Biochemist: What surface does the binder cover on this target, a tail assembly chaperone?

Structural biologist: A mostly helical one, rich in methionines and aromatic side chains and bordered by charged residues. None of the binders here has been made or assayed, so structures and binding effects alike are computed.

Biochemist: The target sequence is: MRKTITIDEKECKFKSSAAIPRMYRLKFNRDIFVDMDNIAKQMKVQERLKEDLKKAAEEKGEEFDESQFESNLPIHSLEMFENIAYLMHKHGDPSQPDDILEWIDQFEMFDIYKIFPEIMKMWNLENKQMSKAKKKKGK

The starting design, a 71-residue minibinder, is: SYEEKMDKLIEALDEFEKGGGKSKEDFDKFKDALDEVIDALPEGNESSFKVLFRQWSLKIEAHFKARNLNQ

Co-folded model of the target and the binder:
């Protein structure tokens, strides 16, 4: 899937394909599906802890301070998004820098986060297609 | 559908940004559109995508709060 996204009045060509997971591994020495699973596990642990602490506070008639858990959200989840956005831009436009820090320096940080919904939309469609292609059992 | 709700989320963010992040009504619409997307997340990636969307929304909110402190 290809899409042109305008960033700061410039047309930027993005591409999502079955190559993205391999590019992620080669570039970052990490497995993207393991990273996704770890993010989900961390959130599940945090949600369980929050619920346990909330129950304990209610049993004692105390107020529960939820702001503590907002500060404990997984910090690496947005880094994973930045890495995915870089790979899709590099894949759609090979002239982009080989160094992700040089790529990030081209943008205001908010401009990168503003395109988040478009990138996630492209990523989700690719995951759907890959999931269906991996299933060999009949439904 | 997830894609239709994603399109509405993109539109809601755009409207909120056009107002300089100052409209509580536009922010509430953005939050509602986000909740619709989270509820419609596809199978297989639900938990990791939920984390990404929630962290992203916090960054969006923090950006406009910081911008608007200098009113």
């Amino acid at each position: 899937m290809r899409k042109t996204i305008t960033i700061d009045e410039k047309e930027c060509k993005f591409k999502s394909s079955a190559a993205i997971p391999r590019m992620y591994r080669l570039k970052f020495n990490r497995d993207i599906f393991v990273d996704m699973d770890n993010i989900a596990k961390q959130m599940k642990v945090q949600e369980r802890l929050k619920e346990d602490l909330k129950k304990a506070a209610e049993e004692k008639g105390e107020e529960f301070d939820e702001s503590q858990f907002e500060s404990n959200l997984p910090i690496h989840s947005l880094e994973m998004f930045e890495n995915i956005a870089y790979l899709m831009h590099k894949h759609g436009d090979p002239s982009q820098p080989d160094d992700i820090l040089e790529w990030i320096d081209q943008f205001e940080m908010f401009d990168i986060y503003k395109i988040f919904p478009e990138i996630m939309k492209m990523w989700n469609l690719e995951n759907k297609q890959m999931s269906k292609a991996k299933k060999k059992k009949g439904k | 559908s997830y894609e239709e709700k994603m399109d509405k989320l993109i539109e809601a963010l755009d409207e909120f940004e056009k107002g300089g992040g100052k409209s509580k009504e536009d922010f509430d619409k953005f939050k509602d559109a986000l909740d619709e997307v989270i509820d419609a997340l596809p199978e297989g990636n639900e938990s990791s995508f939920k984390v990404l969307f929630r962290q992203w929304s916090l960054k969006i909110e923090a950006h406009f709060k910081a911008r608007n402190l200098n009113q």

How do they meet?

Structural biologist: The binder's helix 3 lays F49, L52, F53 and W56 against a hydrophobic patch around target F116 and M120. From helix 1, D7 and E17 form salt bridges with target K121 and K114.

Biochemist: What do S48V and R54L do, both in helix 3?

Structural biologist: The variant is expected to be a stronger binder, and becomes the running best. Serine touches only target M36, whereas valine also reaches I39 and A40. Leucine meets target L73, where arginine had no steady partner. Both plausibly bury more nonpolar surface, though their shares can't be separated.

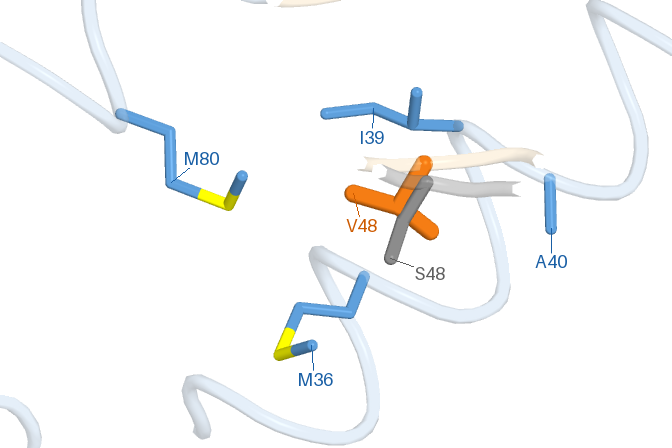
Binder S48V beside target M36, I39, A40 and M80, with the old side chain gray, the new one orange and target residues blue. Only one of the repeated predictions is pictured each time, with dashes for its possible hydrogen bonds; some don't hold up in repeat predictions, and the text doesn't count them.

Biochemist: And adding F49A and L52W in the same helix?

Structural biologist: Computed binding goes down sharply. Phenylalanine rests against target M120 and W123, while alanine only grazes M120. Tryptophan keeps leucine's partners, adds target F81 and I84, and hydrogen-bonds to the S77 backbone. The lost ring may outweigh those gains, or tryptophan may crowd its site.

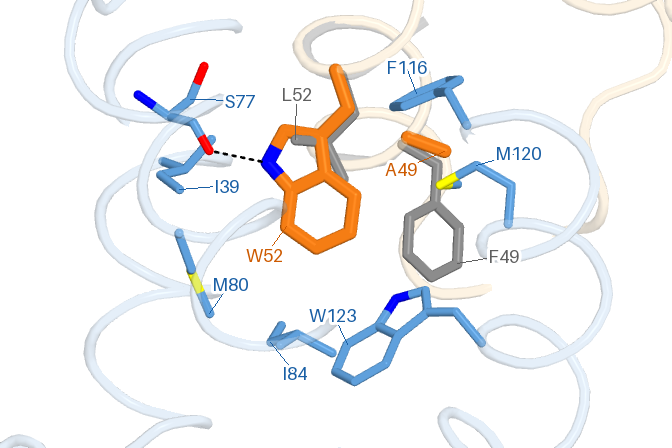
Binder L52W and F49A near target S77, M80, F116, M120 and W123.

Biochemist: What about M6L, in helix 1?

Structural biologist: Predicted affinity is essentially unchanged, so the running best stays. Leucine lies against target P117 and K121 just as methionine does, a like-for-like hydrophobic exchange.

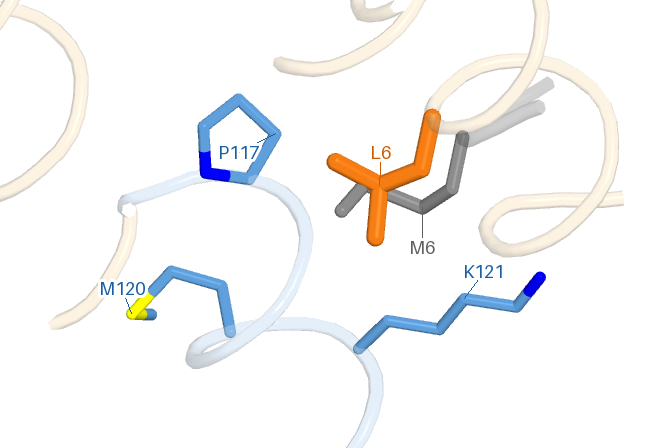
Binder M6L with target P117, M120 and K121.

Biochemist: How about N45Y, in the loop before helix 3, with V51A in that helix?

Structural biologist: The pair is predicted to boost binding, and both are carried forward. Tyrosine keeps asparagine's contact with target M36, adds F33 and hydrogen-bonds to D37. Alanine gives up target I39 but retains M43 and P74, while binder L58 gains target E70. The ring may cover more surface, or the smaller residue may let the helix settle.

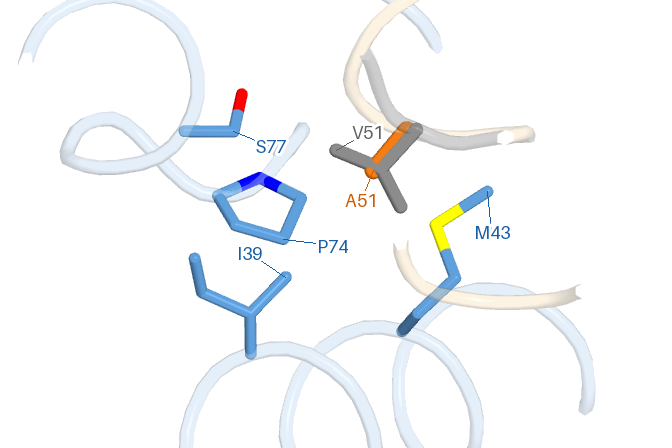
Binder V51A among target I39, M43, P74 and S77.

Biochemist: Suppose that loop then takes Y45R, and helix 3 takes K50R?

Structural biologist: Computed binding holds about level, and neither is kept. R45 loses target F33 but turns the hydrogen bond with D37 into a salt bridge, perhaps an even trade. R50 preserves lysine's charge, its salt bridge to target E47 and its contact with M43.

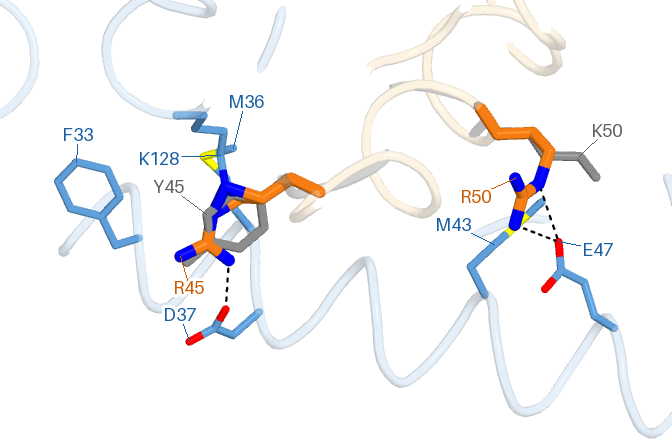
Binder Y45R and K50R near target F33, M36, D37, M43 and E47.

Biochemist: What happens with A51S and L52T, neighbours in helix 3?

Structural biologist: Predicted affinity decreases greatly. Serine keeps alanine's contacts and adds a hydrogen bond to target S77. Threonine abandons leucine's partners, target S77, M80, F116 and W123, for L78, F81 and M120. Small polar side chains probably fill this oily region poorly, though either substitution could contribute.

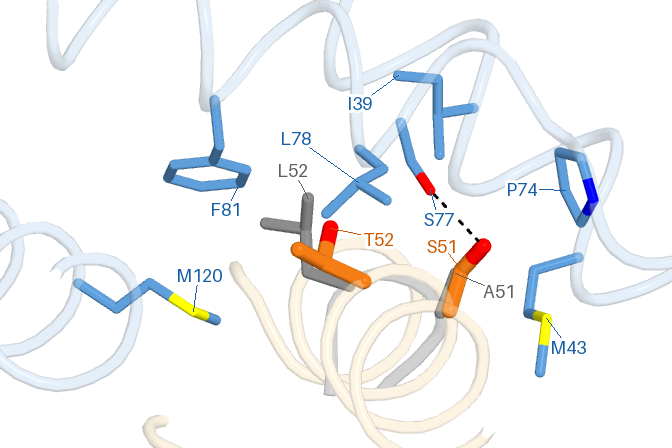
Binder L52T and A51S near target M43, P74, S77, L78, F81 and M120.

Biochemist: And I10E in helix 1 with W56L in helix 3?

Structural biologist: That variant is expected to be a much weaker binder. Isoleucine's contacts with target P117 and E118 give way to a negative charge beside E118, which likely repels it. Leucine still touches target Y113, but loses tryptophan's hydrogen bond to that residue's backbone and its reach to F116 and P117.

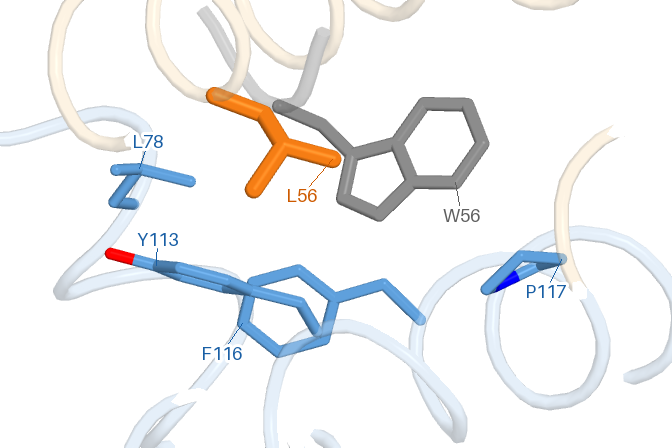
Binder W56L beside target L78, Y113, F116 and P117.

Biochemist: What does M6L do now that the binder carries Y45 and A51?

Structural biologist: Here predicted affinity increases, making this the running best. Position 6 still touches target P117 and K121. Elsewhere, binder S47 gains target A40 and K44, while hydrogen bonds from binder Y2 to target N124 and from Y45 to D37 disappear. These contacts don't clearly explain the gain, but a substitution's effect may depend on its background.

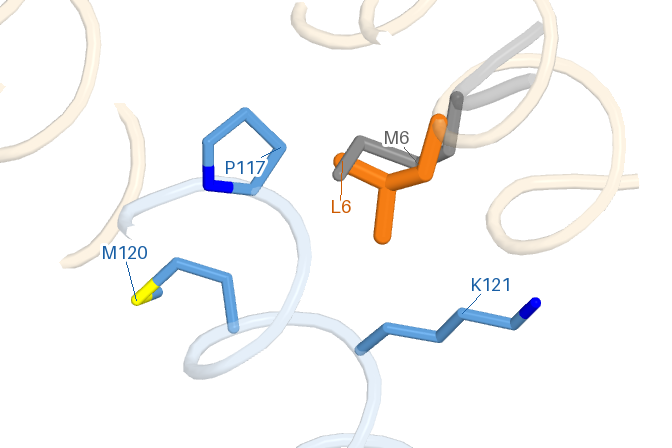
Binder M6L alongside target P117, M120 and K121.

Biochemist: How do S47N and F49M fare, early in helix 3?

Structural biologist: They are predicted to diminish binding substantially. Asparagine keeps serine's contacts with target A40 and M43 but drops K44. Methionine retains target M120 and loses W123, suggesting that a flexible chain replaces the aromatic ring poorly, although the effects are entangled.

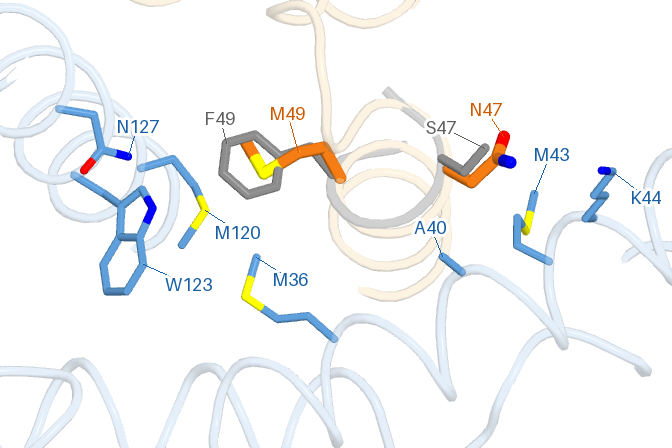
Binder S47N and F49M near target A40, M43, K44, M120 and W123.

Biochemist: What about E17R in helix 1, with V48S restoring the original serine?

Structural biologist: Computed binding goes down steeply. Arginine reaches target F110, but replaces the salt bridge to K114 with a close approach of positive charges. Serine loses valine's contact with target I39. Charge repulsion and poorer hydrophobic coverage could both be involved.

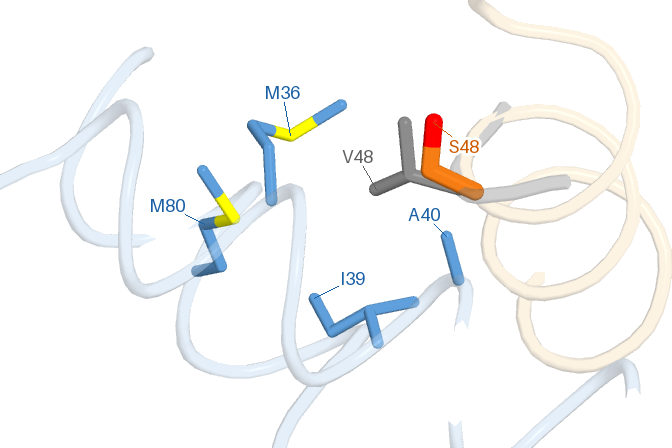
Binder V48S with target M36, I39, A40 and M80.

Biochemist: And V48T with H63R, toward opposite ends of helix 3?

Structural biologist: This variant is expected to be a weaker binder. Threonine resembles valine in shape and hydrogen-bonds to the target M36 backbone, but loses A40. Arginine touches target F110 as histidine does. A hydroxyl may be costly to bury at position 48, though the arginine could also be responsible.

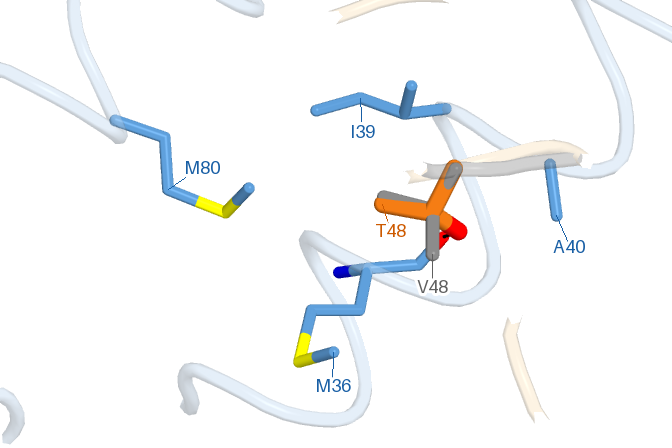
Binder V48T with target M36, I39, A40 and M80.

Biochemist: What follows from Y2H in helix 1 and F53K in helix 3?

Structural biologist: Predicted affinity decreases drastically, and the variant can't be placed reliably on the target, so its contacts are unknown. In the running best, Y2 touches target N124, and F53 lies against F116 and M120. Burying a lysine there would probably be costly, but histidine may matter too.

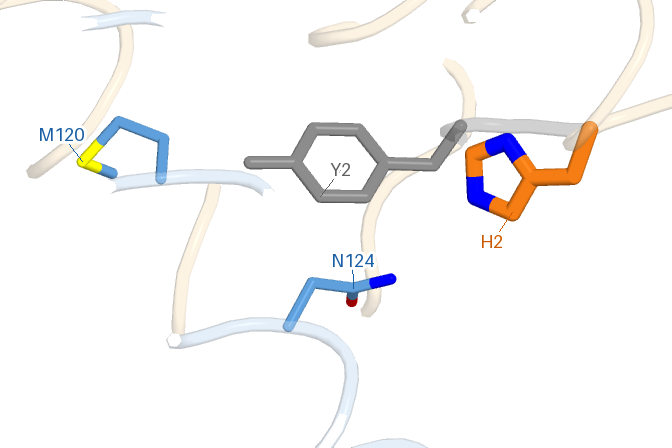
Binder Y2H near target M120 and N124, with the variant laid onto the earlier design's pose.

Biochemist: How about Y2V with Y45F in the loop?

Structural biologist: Together they are predicted to diminish binding greatly. Valine scarcely reaches tyrosine's partner, target N124. In the running best, Y45 touches target M36 and N127, while phenylalanine, lacking the hydroxyl, keeps only M36. Either loss of reach could count.

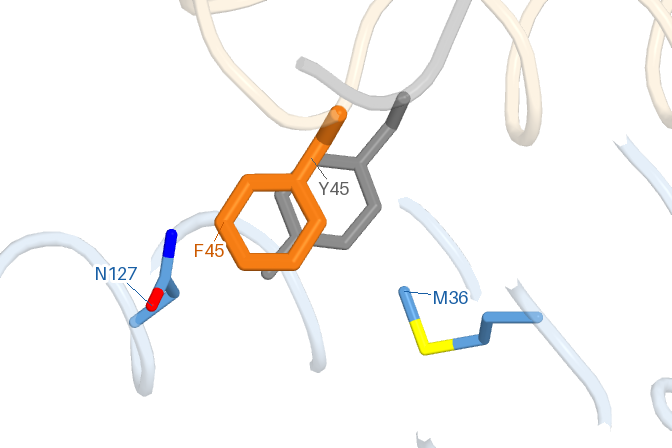
Binder Y45F beside target M36 and N127.

Biochemist: And Y2L by itself?

Structural biologist: Computed binding goes down by a wide margin. Leucine still touches target N124, and binder S47 loses target K44, which hardly explains so large a drop. Tyrosine's ring or hydroxyl apparently matters at the start of helix 1, so Y2V might have sufficed for the previous decline.

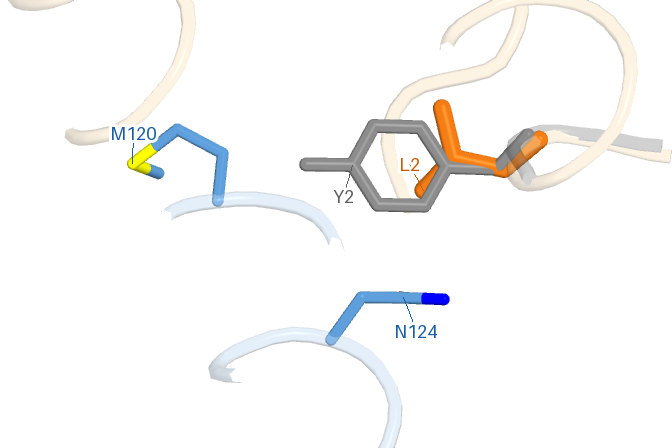
Binder Y2L beside target M120 and N124.

Biochemist: What if F49M comes with L9V, in helix 1?

Structural biologist: Predicted affinity decreases. Leucine only brushes target P117, and the shorter valine has no steady partner. M49 again keeps target M120 and loses W123. Every replacement of F49 so far loses that contact and fares worse, which suggests the ring matters, although none comes alone.

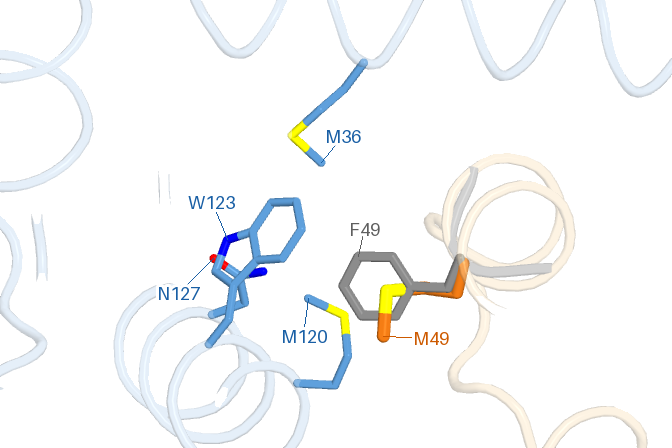
Binder F49M near target M36, M120, W123 and N127.

Biochemist: What does L13R do in helix 1?

Structural biologist: It is expected to make a far weaker binder. Arginine keeps leucine's contact with target K114, and adds a hydrogen bond to its backbone and a salt bridge to E118. Those gains don't account for the result. Perhaps a positive charge is unwelcome beside K114, or leucine helps hold the binder's helices together.

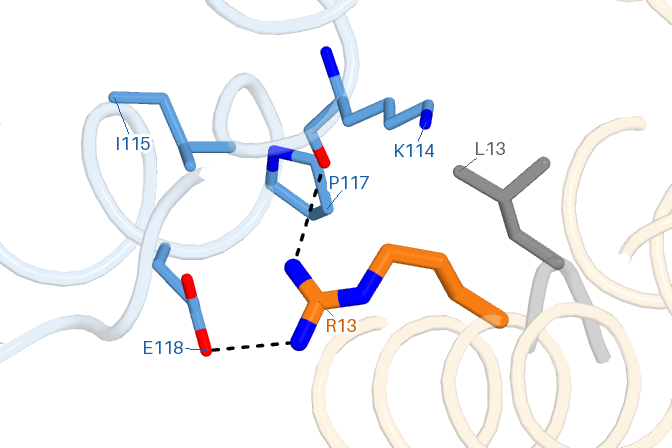
Binder L13R near target K114, I115, P117 and E118.

Biochemist: And L52I with K59E, both in helix 3?

Structural biologist: Computed binding goes down heavily. Isoleucine trades target M80 for W123, and its branching near the backbone may fit less well. Glutamate keeps lysine's contacts with target L78 and Y113 but reverses the charge. The contacts don't single out either substitution.

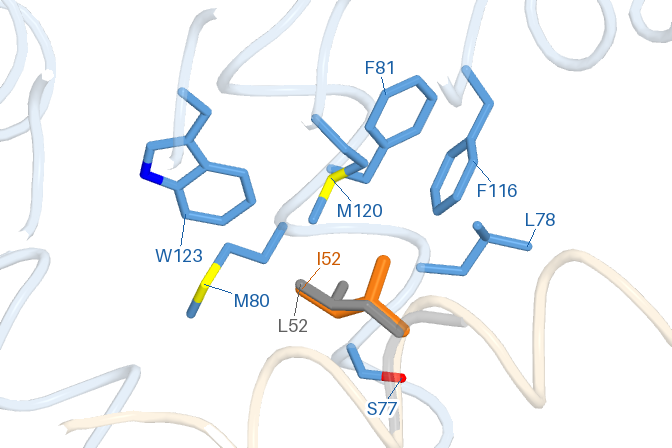
Binder L52I among target S77, M80, F116, M120 and W123.

Biochemist: What about F64I, late in helix 3?

Structural biologist: It is predicted to diminish binding. Isoleucine still touches target F110, and binder I60 gains target Y113, so no missing contact explains it. An aromatic ring may simply pair better with F110.

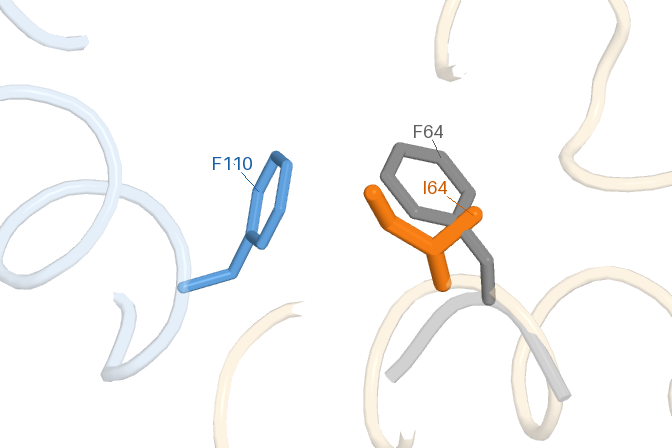
Binder F64I beside target F110.

Biochemist: Which design comes out best overall?

Structural biologist: The one carrying M6L, N45Y, S48V, V51A and R54L. It is expected to be a much stronger binder than the start, and its interface is predicted with confidence.

Its sequence is: SYEEKLDKLIEALDEFEKGGGKSKEDFDKFKDALDEVIDALPEGYESVFKALFLQWSLKIEAHFKARNLNQ

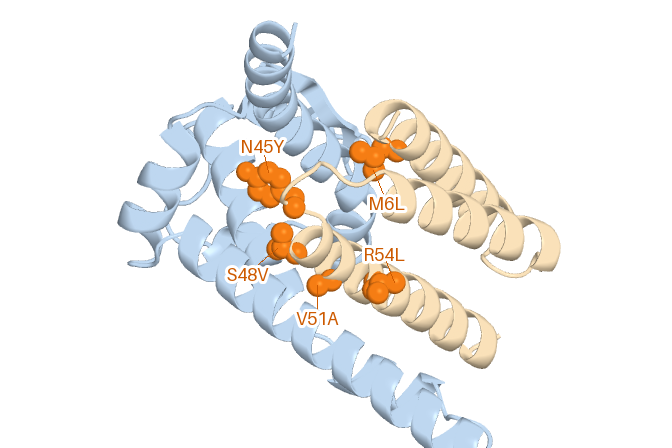
The whole final complex, with the target pale blue, the binder pale orange and side chains that differ from the start as orange spheres.

Biochemist: So what does this target want from a binder?

Structural biologist: The predictions favor a hydrophobic helix 3: F49 against target M120 and W123, L52 and F53 around F116 and M120, W56 at Y113, and F64 at F110. Beside that core, they favor V48 against target M36, I39 and A40, a small A51 near P74, and L54 at L73. Binder position 45 does well with tyrosine and appears to tolerate arginine.

In helix 1, they favor Y2 at target N124, nonpolar L6, I10 and L13, and acidic D7 and E17 facing the target's lysines. Most of these preferences are inferred from paired substitutions, while those at positions 2, 6, 13 and 64 have single ones behind them.

They disfavor shrinking the aromatic side chains, reshaping L52, putting polar groups into the hydrophobic patch, and placing like charges beside target K114 or E118. An extra hydrogen bond or salt bridge is no guarantee of better predicted binding.